Biochemist: What is the target, and where does the binder sit?

Structural biologist: It is a bacterial acyltransferase, or possibly one domain of it. The site is a stretch of strands and loops offering backbone edges and hydrophobic side chains.

Biochemist: The target sequence is: MINNNAVIISDQLTISIGKLCLIGLNFNVINSDFHGIEKNSRRGQASVKRKDVTIGDNVFVGNNVSILKGVIVGNNVVIANGSIVTKSIPDNAIVGGNPARIIRYL

The starting 70-residue minibinder is: GLLFAAEELLRPKRVELYPDRVIITLPSGATFTIDVPNEDPRFGFDEAEIRRDGDRVVITVPRVPRPPPQ

A model of the two together, with the target as the first chain:
């Protein structure tokens, strides 16, 4: 009997957004050739690497914000207009810039 | 600037699929774009699924194999 548990060679992007979030215009999830540079080296997998984006609760996302695949945004966060978010953001932070940095905590 | 509540994504006006991006247009006219360049031409976006999971909005965009070009 052939066991059909083989890994499906397909790529999937999942974006999860918590409650009480407000999102500005032109929100983008983007990929960078240098970010997540571990292409197919992980455990011998042959498919394109998939990286999910998670946005927590009570997050304000300004206009023209881009977030790299794989970023996790915590709860109660403000992302300023025009930010390029390359790293995960802890809870209760205000971030901005390109690349985004923590400006202060709430 | 125009802001939208993330829950509006559960009622999209239009979902457009391109080889390297997905554009979700809301009834308000606002857009939510997933702009991920296609690094592997053997794959493309097929469909976007937008669902509620508890209190969360979850968008799933699978890439599926495309037929090879002739």
């Amino acid at each position: 009997m052939i066991n059909n548990n083989a890994v499906i060679i397909s790529d999937q992007l999942t974006i999860s957004i918590g409650k009480l979030c407000l999102i500005g215009l032109n929100f983008n999830v983007i990929n960078s050739d240098f970010h997540g540079i571990e292409k197919n080296s992980r455990r011998g997998q042959a498919s394109v690497k998939r990286k999910d984006v998670t946005i927590g609760d009570n997050v304000f996302v300004g206009n023209n914000v881009s977030i790299l695949k794989g970023v996790i945004v915590g709860n109660n966060v403000v992302i300023a207009n025009g930010s390029i978010v390359t790293k995960s953001i802890p809870d209760n932070a205000i971030v901005g810039g390109n690349p985004a940095r923590i400006i202060r905590y709430l | 600037g125009l802001l939208f509540a993330a829950e509006e994504l559960l009622r999209p006006k239009r979902v457009e699929l391109y080889p390297d991006r997905v554009i979700i247009t809301l009834p308000s006219g606002a857009t939510f774009t997933i702009d991920v360049p296609n690094e592997d031409p053997r794959f493309g976006f097929d469909e976007a699924e937008i669902r509620r999971d508890g209190d969360r909005v979850v968008i799933t965009v699978p890439r599926v194999p495309r037929p090879p070009p002739q």

Structural biologist: All structures here, and all verdicts on whether a replacement helps binding, are computed rather than measured. Each candidate is built on the current lead and compared with it.

Biochemist: How does the binder fare with G1→L, D35→Y, E39→L and I59→Y?

Structural biologist: It scores far below the start. Strand residues D35 and I59 originally make backbone hydrogen bonds to target V29 and I15, while loop residues G1 and E39 only graze the target. The candidate cannot be placed reliably, so contacts cannot identify the cause.

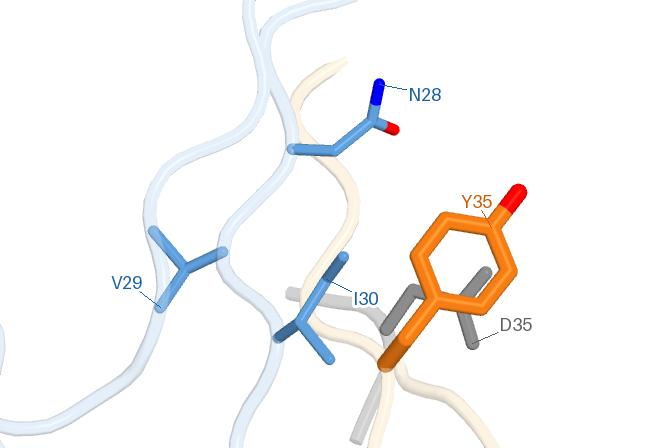
D35→Y, with the old side chain gray, the new one orange, and target N28, V29 and I30 blue. In every panel, a dashed line is a polar contact in that particular model; some don't hold up in repeat predictions, and the text doesn't count them.

Biochemist: What about A6→G, in the first helix?

Structural biologist: It scores about level with the start. Glycine keeps the backbone bond to target C21 but gives up alanine's packing against target I17, apparently at little cost.

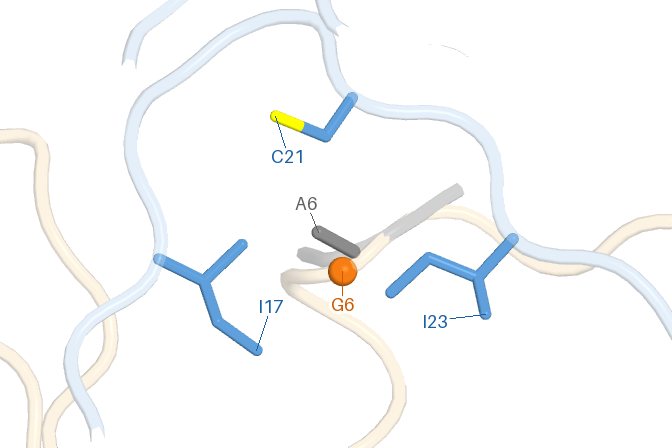
A6→G beside target I17, C21 and I23.

Biochemist: And D35→P, D40→E, T60→F and R63→V?

Structural biologist: That candidate is far inferior by the score. Position 35 loses its backbone bond to target V29, plausibly because proline has no amide hydrogen, and position 63 loses its bond to target D11. P35, F60 and V63 all add packing, while position 40 stays out of contact. Packing may be a poor substitute for strand pairing here.

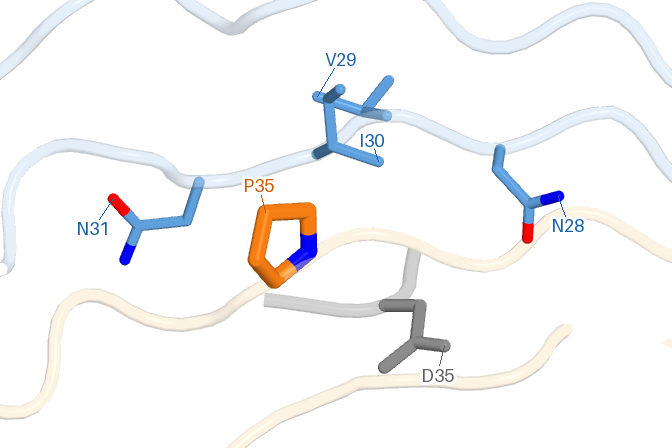
D35→P beside target N28, V29, I30 and N31.

Biochemist: What does P62→R do?

Structural biologist: It scores above the start and becomes the current lead. Proline only brushes target D11 and Q12, whereas arginine lies against Q12. Removing proline may also suit this strand, whose neighboring residues pair with the target backbone.

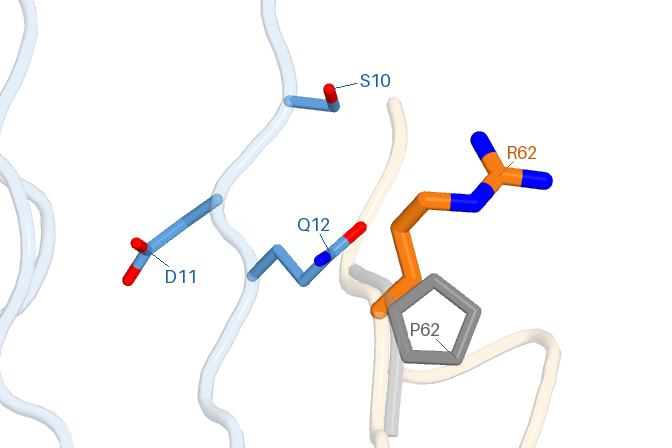
P62→R near target S10, D11 and Q12.

Biochemist: With R62 in place, how about D35→L?

Structural biologist: The score is essentially unchanged. Leucine keeps the backbone bonds to target V29 and N31, though packing against target I30 goes. The negative charge seems dispensable.

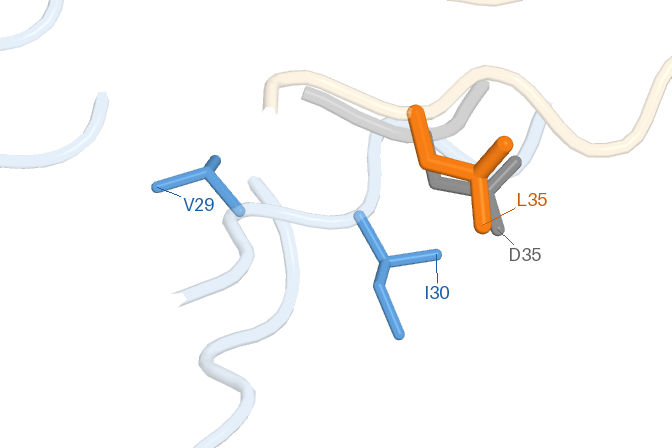
D35→L beside target V29 and I30.

Biochemist: And A6→P with F32→L?

Structural biologist: The pair is superior by the score, and both are carried forward. Proline trades the backbone bond to target C21 for packing against it, while still touching target I17. On its strand, the smaller L32 keeps target F27 but lets go of I15 and I17. Binder L3 also gains contact with target I23. Neither replacement can be credited alone.

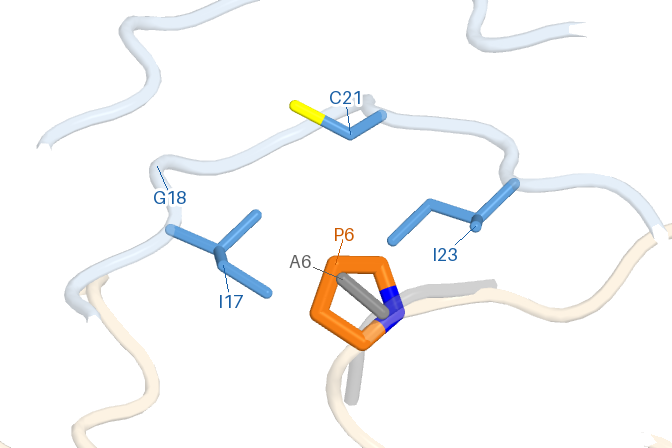
A6→P among target I17, G18, C21 and I23.

Biochemist: What happens with P37→H, D55→T, R56→L and T60→S?

Structural biologist: They score below the current lead. The salt bridges from D55 to target K19 and from R56 to target D57 vanish, along with arginine's hydrogen bonds to target S16 and I55. Positions 37 and 60 lose their packing against target N31 and Q12. Which loss matters is unresolved.

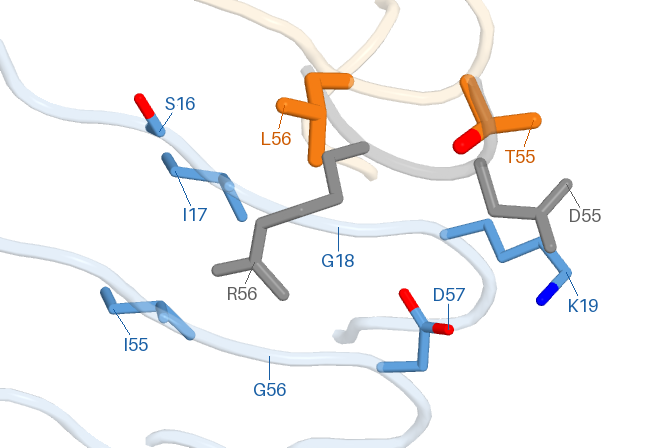
R56→L and D55→T near target S16, K19, I55 and D57.

Biochemist: How about L32→N alone?

Structural biologist: It is inferior by the score. Leucine rests against target F27, but asparagine hardly reaches it, and binder T31 loses its backbone bond to that residue. A polar amide probably suits the aromatic surface poorly, loosening the adjacent pairing.

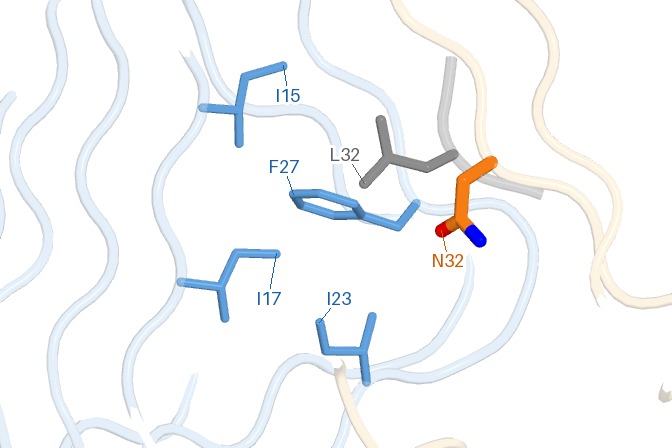
L32→N facing target I15, I17, I23 and F27.

Biochemist: And L9→A, in the first helix?

Structural biologist: That scores below the current lead. Leucine only skims target I17, and alanine makes no lasting contact. Binder L3 also loses target I23, so L9 may help position the binder's N-terminal segment.

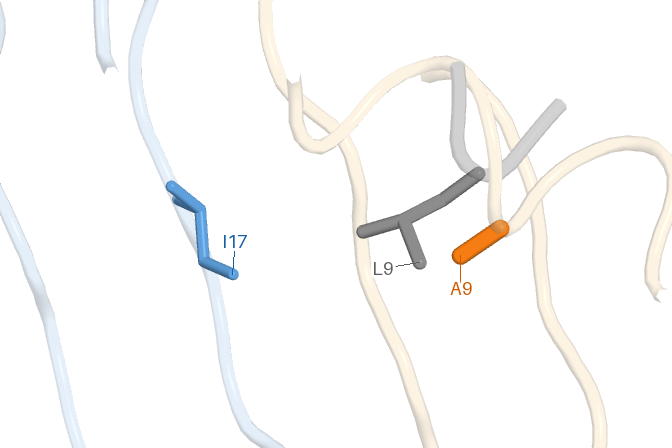
L9→A near target I17.

Biochemist: What of L2→T, L32→W, T60→Y and P65→F?

Structural biologist: Together they score far below the current lead. T2 still touches target L25, and W32 adds target I17, but Y60 shifts from target Q12 to T14 and F65 loosens contact with target I8. Binder T31 loses its backbone bond, and binder L3 and V61 lose packing. The larger rings may disturb the fit.

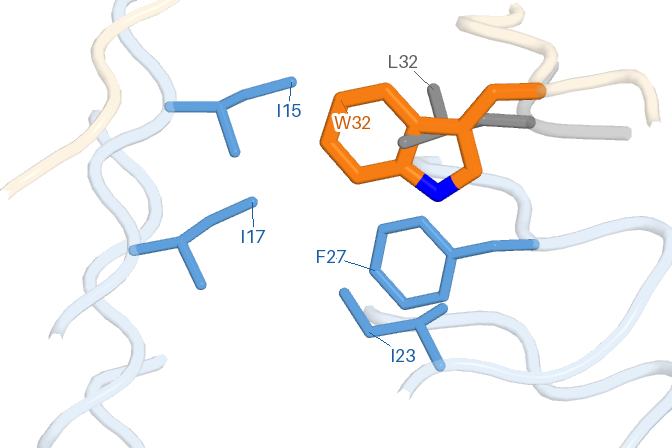
L32→W facing target I15, I17, I23 and F27.

Biochemist: Does V58→L change anything?

Structural biologist: By the score, it is roughly a tie. Valine on this strand touches target S16, and the longer leucine reaches target T14 too, without evident benefit. V58 stays.

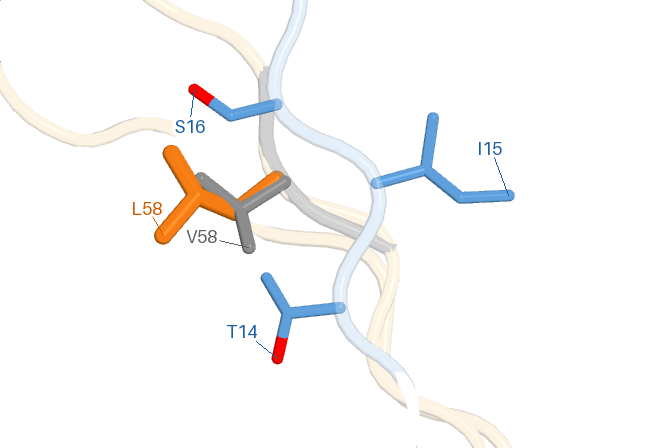
V58→L alongside target T14, I15 and S16.

Biochemist: And F4→M, V57→L, V61→W and R63→K?

Structural biologist: By the score, this candidate is far inferior. All four keep their backbone bonds, but W61 loses valine's packing against target L13, K63 loses arginine's salt bridge to target D11, and binder L3 leaves target I23. Backbone pairing alone appears insufficient.

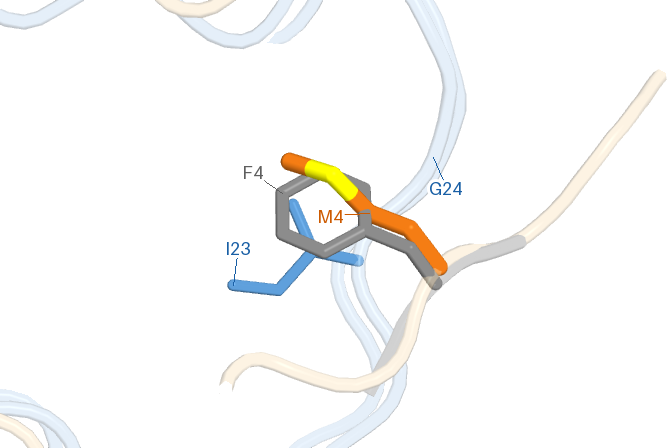
F4→M beside target I23 and G24.

Biochemist: What about R56→S with V58→S?

Structural biologist: They score about even with the current lead, which stays. The short serines give up arginine's hydrogen bonds, its salt bridge to target D57, and valine's packing against target S16. New packing by binder V36 and R62 may compensate, but R56 looks less essential than its contacts suggest.

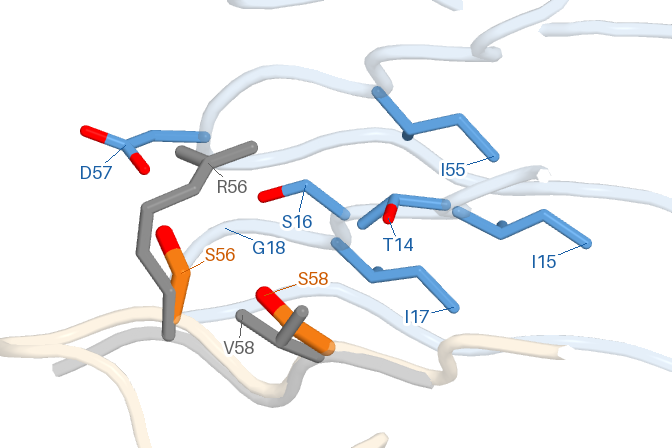
R56→S and V58→S near target T14, S16, I55 and D57.

Biochemist: How does F4→W fare?

Structural biologist: It scores much the same and is not kept. In this loop, tryptophan retains the contacts with target I23, adds hydrogen bonds to the target backbone at I23 and G24, and reaches target F27. Binder L3 loses target I23, perhaps offsetting those gains.

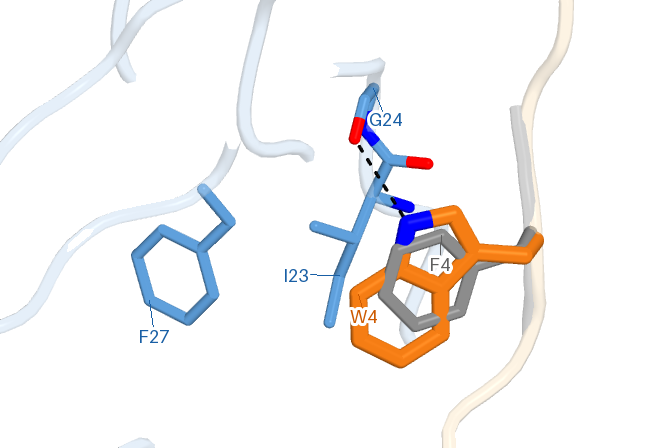
F4→W beside target I23, G24 and F27.

Biochemist: And L3→M, D35→F, P37→K and I59→P?

Structural biologist: The score is comparable, so the current lead stands. M3 adds target G24, F35 adds target N28 and I30, and K37 loosens contact with target N31. Positions 35 and 59 keep their backbone bonds, with proline presumably bonding to target I15 through its carbonyl.

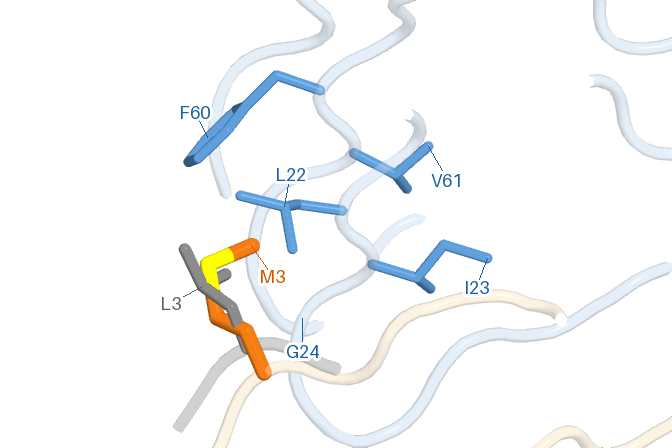
L3→M among target L22, I23, G24 and F60.

Biochemist: What about L2→N, L3→Y, V36→I and A48→P?

Structural biologist: This candidate scores above the current lead and replaces it. All four are in loops. N2 keeps target L25, Y3 exchanges target F60 for G24 while retaining L22 and I23, and I36 touches target N31 as well as L13. Position 48 has no stable contact either way. Binder F43 gains packing against target I8 and S10, and binder R63 gains a backbone bond to S10, so the benefit may be partly indirect.

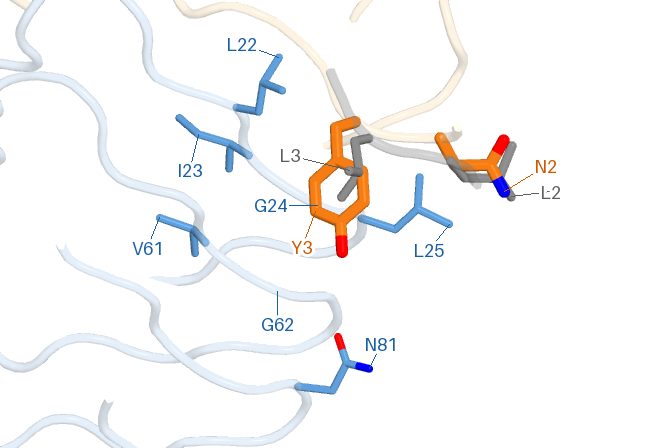
L3→Y and L2→N near target L22, I23, G24 and L25.

Biochemist: And F4→Q, V57→M, I59→G and R63→S?

Structural biologist: They score far below the current lead. Q4 loses packing against target I23, and S63 loses the salt bridge to target D11 and the backbone bond to target S10. M57 and G59 keep their backbone bonds, but binder F43 slips off target I8 and S10, and binder V61 off target L13. No single cause is isolated.

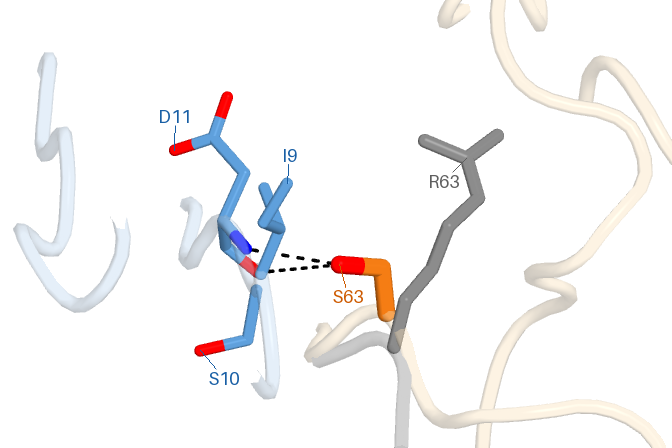
R63→S beside target I9, S10 and D11.

Biochemist: Which design comes out best overall?

Structural biologist: The one carrying L2→N, L3→Y, A6→P, F32→L, V36→I, A48→P and P62→R. It scores far above the start, and its interface is predicted with confidence.

Its sequence is: GNYFAPEELLRPKRVELYPDRVIITLPSGATLTIDIPNEDPRFGFDEPEIRRDGDRVVITVRRVPRPPPQ

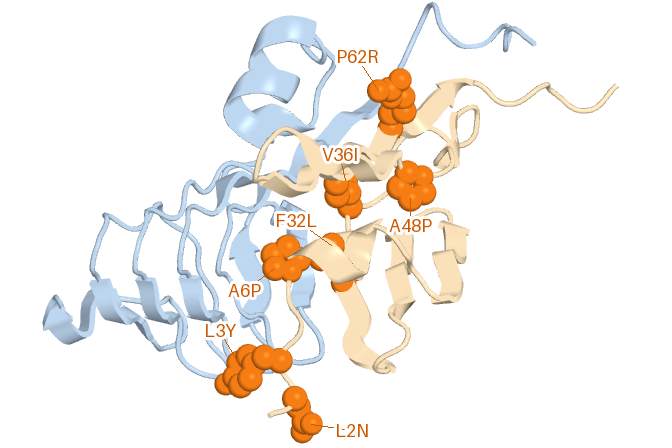
The final complex, with the target pale blue, the binder pale orange, and side chains that differ from the start as orange spheres.

Biochemist: So what does this target want from a binder?

Structural biologist: The predictions favor two strands paired with its backbone: binder 31, 33 and 35 along target F27 to N31, and binder 57, 59, 61 and 63 along target I17 back to S10. Around them they favor hydrophobic packing, with binder Y3 and F4 at target I23, P6 at target I17 and C21, L32 at target F27, I34 at target I15, and I36 and V61 at target L13. In the binder, leucine is preferred to alanine at 9 and arginine to proline at 62. R63, opposite target D11, looks worth keeping, since every candidate replacing it scores far lower, though always with other replacements present.

Binder positions 56 and 58 tolerate serines, and 35 accepts leucine or phenylalanine with its backbone bonds intact. The predictions argue against asparagine at 32 and, less certainly because they come only in combinations, against proline at 35 and bulky rings at 60 and 61.